Interviewer: The starting design is a nanobody against a DUF2577 domain-containing protein from Listeria.

Target: MRYDDINPAFDALQENITTASPYIVGVFAPESTVYISLNGEHRHAVNTDIGGLFEYDLVHLDVGDVVLFYVKNGTEYAVFFEERIRE

Nanobody: QVQLQESGGGLVQAGGSLRLSCAAAGRTSSIVSMGWFRQAPGKEREFVGTMYLRGGRTYYADSVKGRFIISRDNAKNTVYLQMNSLKPEDTAVYYCAAKALNRAARRLVEYWGQGTQVTVSS

Predicted complex (target, then binder):
Amino acid sequence: MRYDDINPAFDALQENITTASPYIVGVFAPESTVYISLNGEHRHAVNTDIGGLFEYDLVHLDVGDVVLFYVKNGTEYAVFFEERIRE
Amino acid sequence: QVQLQESGGGLVQAGGSLRLSCAAAGRTSSIVSMGWFRQAPGKEREFVGTMYLRGGRTYYADSVKGRFIISRDNAKNTVYLQMNSLKPEDTAVYYCAAKALNRAARRLVEYWGQGTQVTVSS
């Protein structure tokens, strides 16, 4: 289930992330590394599977938090998606 | 709490085509991907392809790219594997697999069908 105002073609997520369900399920490039931060802090690395699926437990969220998703290019991190927690 | 049922397996001559179906039942709203694996006698189970239900993105093993196509019925939680230009090395038991979010366990859980035999004769 995803919010109606998000274009599926550019959506990295398969499910909404909420304070009641602070669990990430997303898709990116296969067998790659995605970096995830909460409000721009403490990037955590996760690996995608053979089809690009990744998952991560954020444990705790507040409404208004911003979850950022990065790819690493050399020594730099580039945001490719972000999600503001609405509920 | 997801059940998967494959159908459509059988015997086909090399160069032929066959379409497999996988119907999902139970808590289907939690499914994020549905895909196919296969296992030939004496070999490890191998990935064939998958579809992510949001957005419909597909991904295939190199050995089947261009020959196999995954599609879905928009009104049902059913995915299909269209297998074209079949070769004897495609002979295997084909399994449907789904990944679904278990919110209580806070992780994705894999569910598997019983398998359907595909035999490609030369």

How does it sit?

Designer: Binding outcomes and structures here all come from computation, not measurement. Numbering runs sequentially along each chain, not by an antibody scheme. The nanobody's V32, Y52, L101 and L108 cover a largely hydrophobic patch on the target's strands, formed by Y23, V25, V27 and L53. Around it, the nanobody's R54, K99, R103 and R106 form salt bridges with the target's D11, D49, E15 and D57, respectively.

Interviewer: The first round makes R54→G in CDR2 and R106→M in CDR3. What do those arginines touch?

Designer: Besides their salt bridges, R54 rests against the target's R2, P8, D11 and Q14, and R106 against its P22 and Y23. Computed binding goes down, and the model finds no reliable placement. Losing the charge pairs may be why, though neither mutation can be blamed individually.

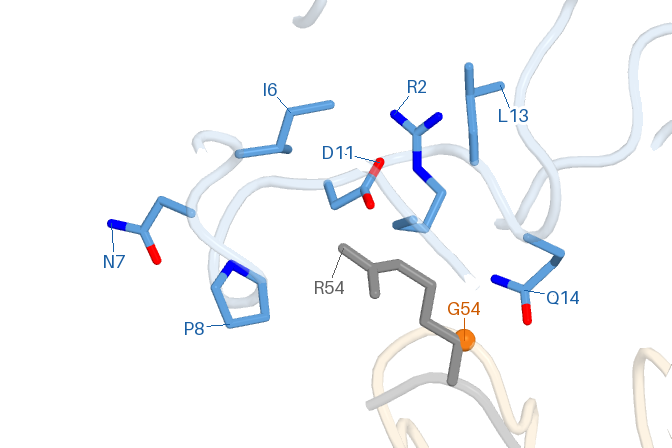
R54→G near the target's R2, D11 and Q14, with the old side chain gray, the new residue orange and the target blue. Each close-up shows one of several predicted models, with close polar atoms joined by dashes; some don't hold up in repeat predictions, and the text doesn't count them.

Interviewer: What about V32→H in CDR1 with R107→I in CDR3?

Designer: V32 nestles against the target's Q14, V25 and L53, while R107 only grazes its Y23 and E55. The pair is expected to hurt, and the pose becomes uncertain. A polar ring may fit poorly in valine's place, but this round cannot separate the mutations.

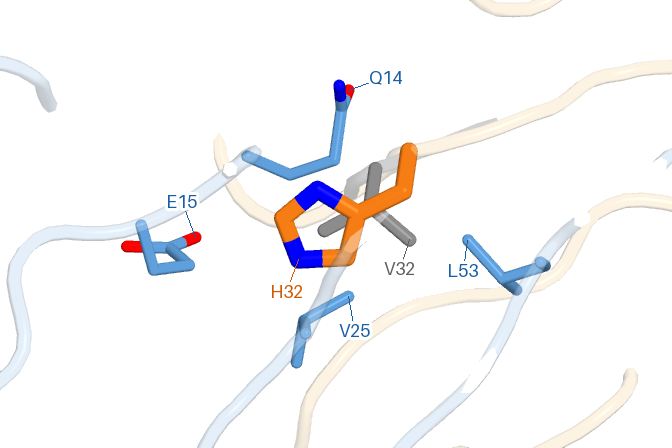
V32→H beside the target's Q14, V25 and L53.

Interviewer: Next come S29→K in CDR1 and Y59→I in CDR2.

Designer: S29 brushes the target's E15, and Y59 lies on its P30 and G51. Computed binding goes up, making this the baseline that later mutations build on. I59 keeps tyrosine's partners and K29 makes no lasting contact, so the contacts don't explain the gain.

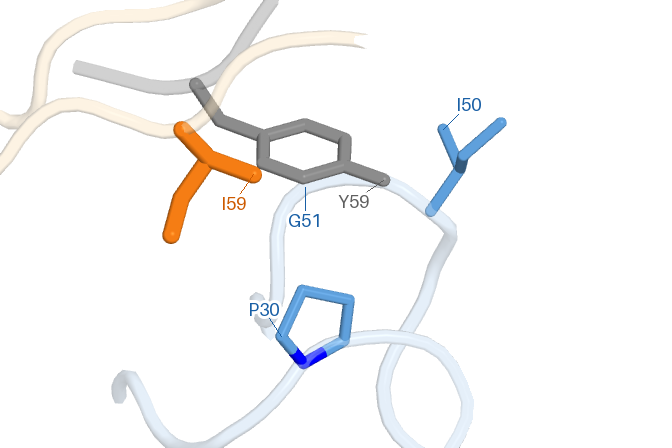
Y59→I beside the target's P30, I50 and G51.

Interviewer: And Y52→N, in CDR2?

Designer: Y52 touches the target's Q14, V27, G51 and L53, hydrogen-bonding to the backbone of G51 and L53. The swap is expected to help and joins the baseline. N52 keeps the V27 contact and the G51 bond, and the nanobody's V32 now reaches the target's L53. Perhaps a smaller residue lets the loops settle better.

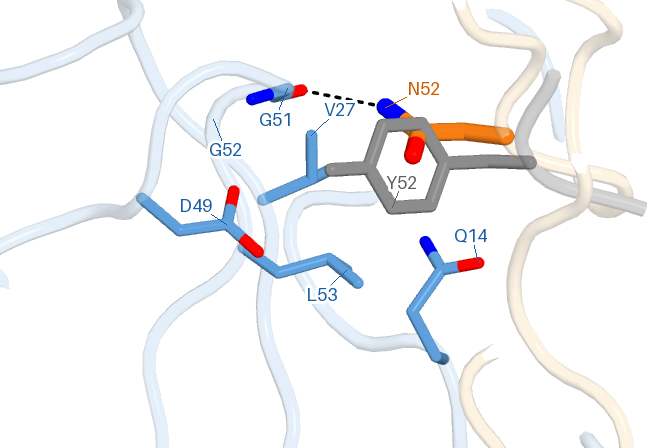
Y52→N among the target's Q14, V27, G51 and L53.

Interviewer: What happens with L108→N in CDR3?

Designer: L108 leans on the target's V25 and E55, with a backbone hydrogen bond to E55. Computed binding goes down sharply, leaving no dependable pose. Asparagine is close in size, so the likely loss is leucine's hydrophobic fit against V25.

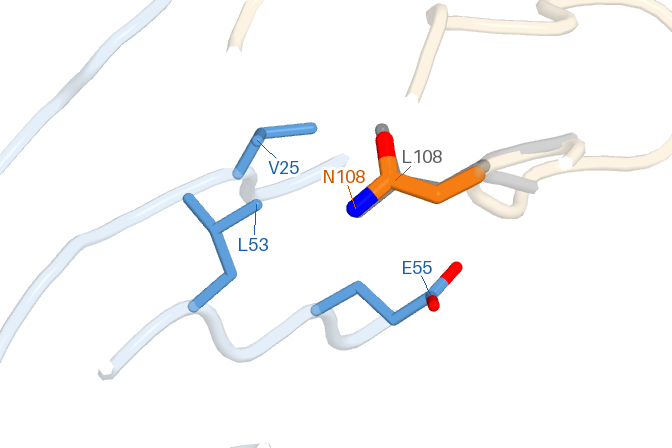
L108→N, overlaid on the earlier pose, near the target's V25, L53 and E55.

Interviewer: And its neighbor, R107→M?

Designer: R107 skims the target's Y23 and E55. Computed binding holds about level, so the baseline stays. Methionine skims the same residues, suggesting the charge contributes little.

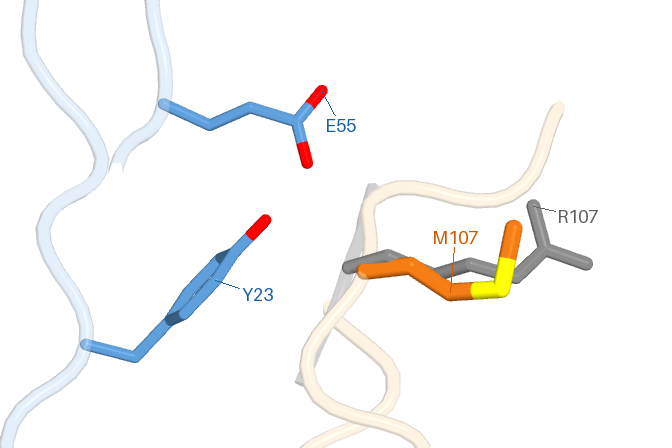
R107→M near the target's Y23 and E55.

Interviewer: How does L108→Y fare?

Designer: It replaces the leucine on the target's V25 and E55, and is expected to hurt badly. No convincing pose emerges. The rigid ring may be too bulky for that space.

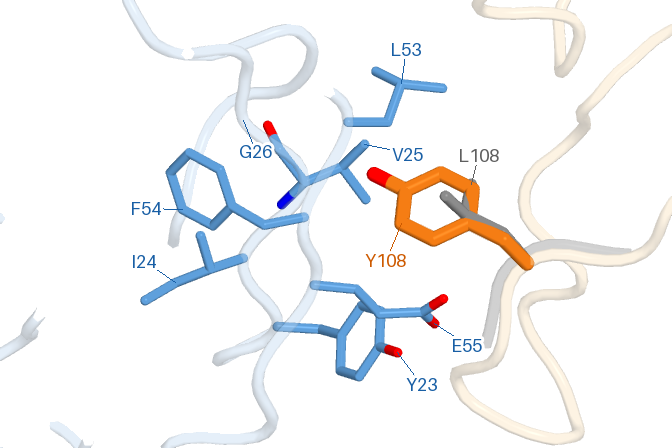
L108→Y, overlaid on the earlier pose, near the target's V25, L53, F54 and E55.

Interviewer: What about R106→S?

Designer: R106 lies along the target's P22, Y23 and D57, pairing with D57 and bonding to Y23 through its backbone. Computed binding goes down. Serine keeps the Y23 contacts but loses P22 and D57, so arginine's reach and charge probably matter.

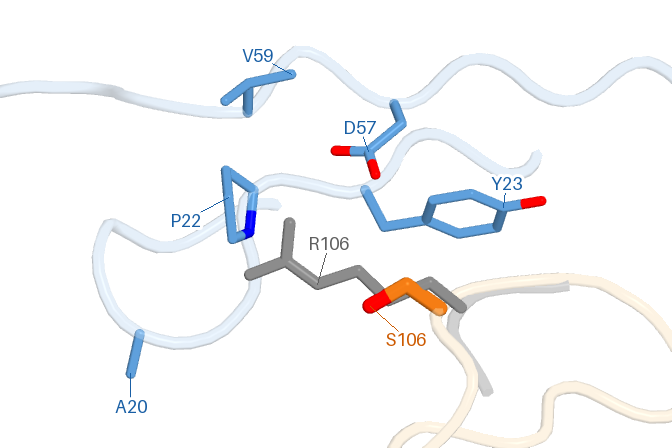
R106→S near the target's P22, Y23 and D57.

Interviewer: Then L108→W?

Designer: Again the leucine against the target's V25 and E55 is replaced. Computed binding goes down steeply, with no trustworthy pose. Hydrophobicity alone seems insufficient, and shape probably counts too.

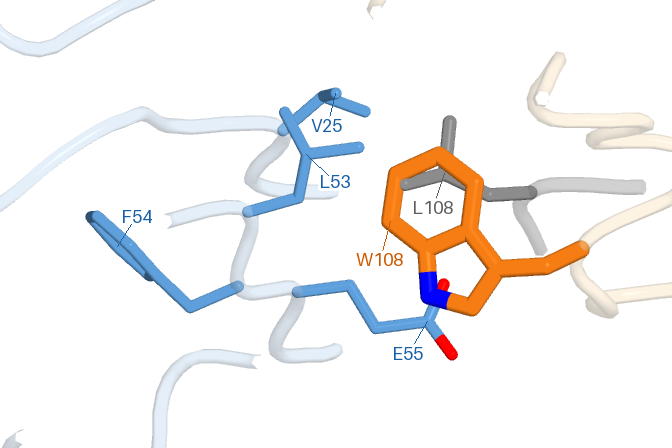
L108→W near the target's V25, L53, F54 and E55.

Interviewer: This round combines L101→R and R107→K, both in CDR3.

Designer: L101 contacts the target's E15, Y23 and V25, while R107 sits at the fringe. Together they are expected to make little difference, and neither is kept. R101 gains a salt bridge with E15 but loses Y23, while K107 takes over R106's backbone bond to Y23. Gains and losses may cancel.

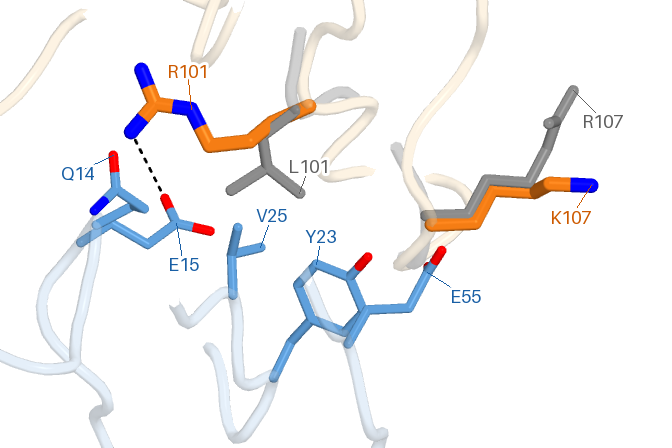
L101→R and R107→K near the target's E15, Y23, V25 and E55.

Interviewer: And L101→I by itself?

Designer: From the same leucine on the target's E15, Y23 and V25, computed binding goes up, so I101 enters the baseline. It touches E15 and V25. The nanobody's N52 now hydrogen-bonds to the target's Q14, and the backbones of R107 and L108 bond to the target's Y23 in place of R106. Isoleucine's branching near the backbone may seat the loop better.

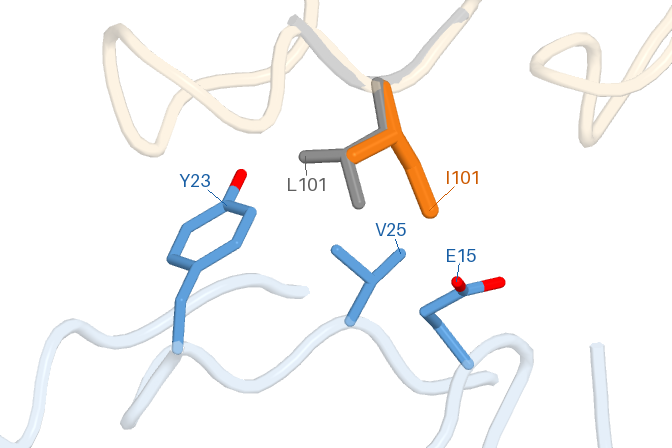
L101→I beside the target's E15, Y23 and V25.

Interviewer: What of I59→V with L108→P?

Designer: I59 rests on the target's P30, and L108, still against V25, has backbone bonds to the target's Y23 and E55. A large drop in computed binding follows, and the pose is unresolved. Proline lacks a backbone NH and restricts the chain, making it the likelier cause, though valine's part is unknown.

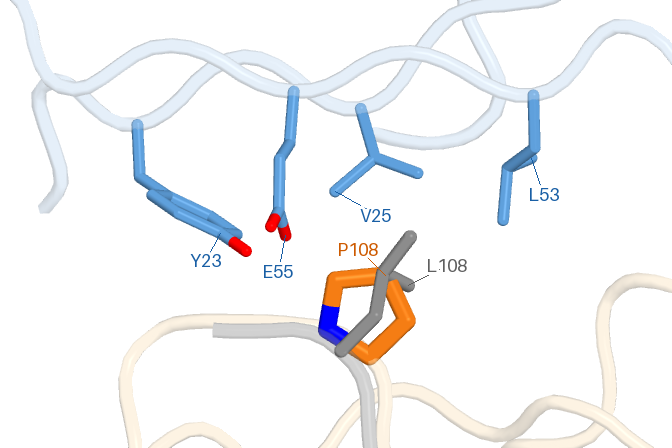
L108→P near the target's Y23, V25, L53 and E55.

Interviewer: How about V32→S?

Designer: V32 now touches the target's Q14 and L53. This is expected to hurt severely, and no clear placement survives. Like histidine, serine is polar, which suggests this spot needs a compact hydrophobic group against L53.

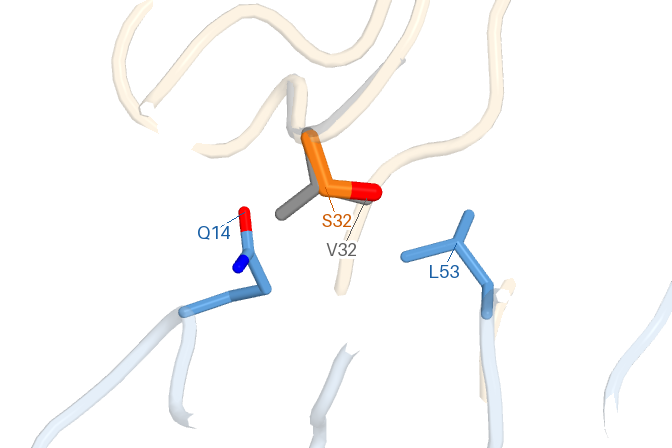
V32→S, overlaid on the earlier pose, beside the target's Q14 and L53.

Interviewer: Next, I59→Y with A105→L in CDR3.

Designer: I59 sits on the target's P30, and A105 has no consistent partner. Computed binding scarcely moves, so the baseline stands. Y59 adds the target's G51, but the nanobody's R57 loses its hydrogen bonds to the target's F28 and G51 backbone, possibly an even trade. L105 finds no stable contact.

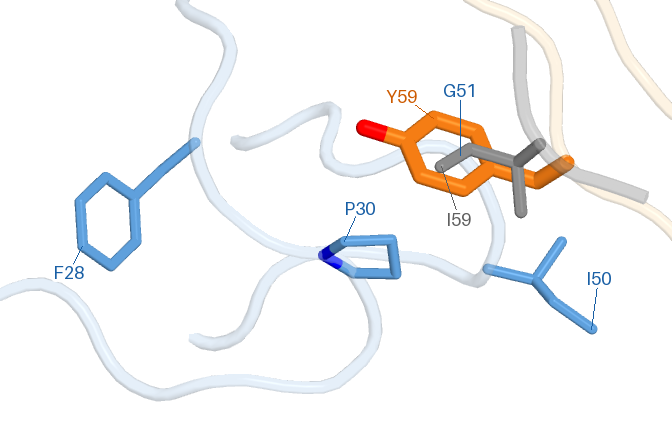
I59→Y near the target's F28, P30 and G51.

Interviewer: And N52→S with L108→F?

Designer: N52 bonds to the target's Q14, and L108 holds its Y23, V25 and E55. Computed binding goes down a long way. Serine only grazes Q14 and V27. Phenylalanine adds the target's L53 and F54 but loses the Y23 backbone bond. Its bulk may displace the loop, though serine could share the blame.

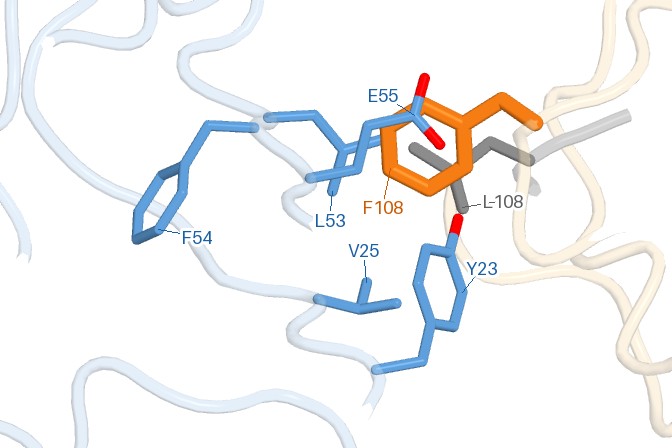
L108→F among the target's Y23, V25, L53, F54 and E55.

Interviewer: What does I59→Y do alone?

Designer: Replacing the isoleucine on the target's P30 leaves computed binding about the same, and it isn't kept. Tyrosine covers P30 and G51, so either residue seems to serve. That hints that K29 contributed to the third round's gain, although the baseline has changed since.

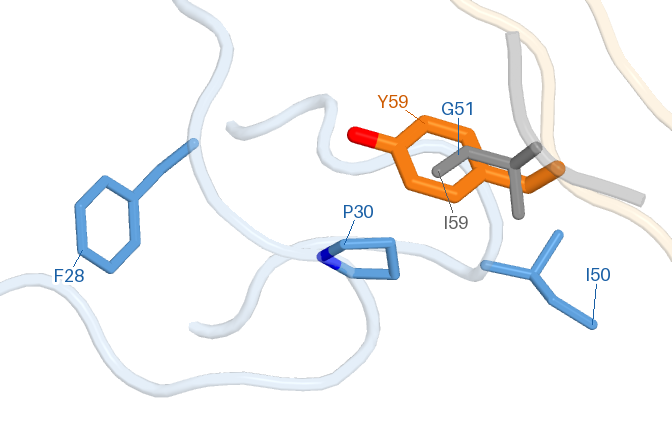
I59→Y beside the target's F28, P30, I50 and G51.

Interviewer: And I59→Y with R57→N, also in CDR2?

Designer: I59 touches the target's P30, and R57 bonds to its backbone at F28 and G51. The pair is expected neither to help nor to hurt, and the baseline remains. N57 makes no persistent contact, while Y59 again covers P30 and G51. R57's bonds look dispensable, at least beside tyrosine.

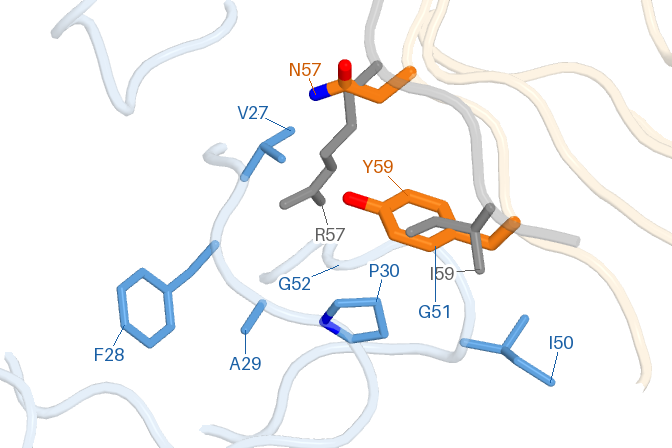
I59→Y and R57→N near the target's F28, P30 and G51.

Interviewer: What about A105→L alone?

Designer: A105 has no regular contact with the target. Computed binding is essentially unchanged, so alanine stays. Leucine finds no partner either, presumably because the position lies too far from the surface.

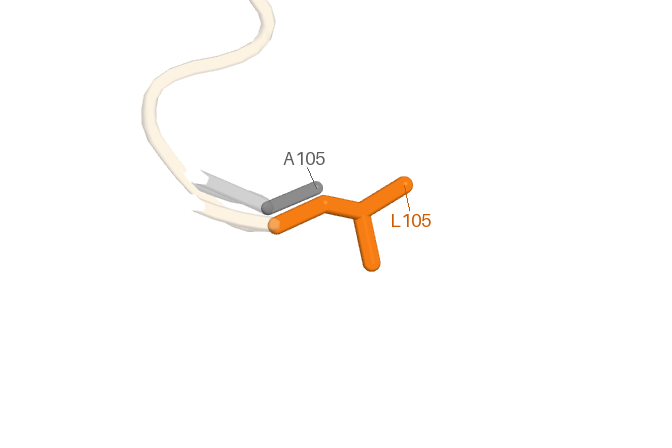
A105→L, with no target residue close enough to draw.

Interviewer: And N52→I?

Designer: N52 offers a hydrogen bond to the target's Q14. Computed binding goes up, and this becomes the baseline. I52 gives up that bond and settles on the target's V27 and L53. It probably suits those hydrophobic residues better than asparagine, without tyrosine's bulk.

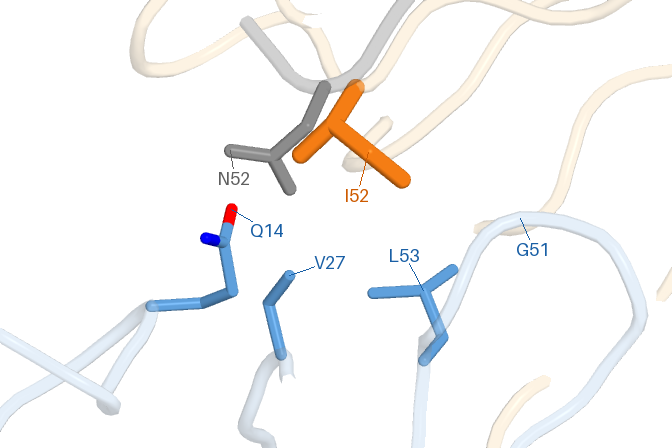
N52→I among the target's Q14, V27, G51 and L53.

Interviewer: Which design comes out best overall?

Designer: That one, carrying S29→K, Y52→I, Y59→I and L101→I. Its computed binding is far above the start's, and its interface is predicted with confidence.

Final nanobody: QVQLQESGGGLVQAGGSLRLSCAAAGRTKSIVSMGWFRQAPGKEREFVGTMILRGGRTIYADSVKGRFIISRDNAKNTVYLQMNSLKPEDTAVYYCAAKAINRAARRLVEYWGQGTQVTVSS

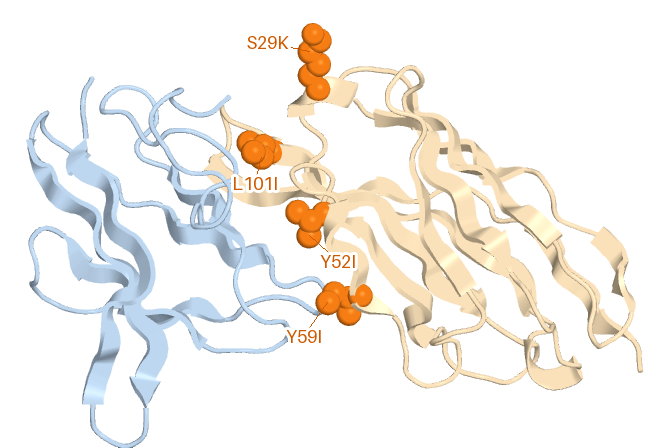
The final complex, with the target pale blue, the nanobody pale orange and the side chains that differ from the start as orange spheres.

Interviewer: So what does this target want from a binder?

Designer: The predictions favor branched aliphatic side chains over the target's Y23, V25, V27 and L53: valine at nanobody position 32, isoleucine at 52 and 101, and leucine at 108, whose backbone also bonds to the target's Y23 and E55.

Around that core, they favor arginine at nanobody position 106, facing the target's D57. The final design also keeps R54, K99 and R103 opposite the target's D11, D49 and E15, though no round isolates their value. Nanobody positions 57, 59, 105 and 107 appear more tolerant.

The predictions argue against polar residues at nanobody position 32, a short uncharged one at 106, and above all replacing L108, where every variant with a polar, aromatic or proline residue is expected to bind far worse.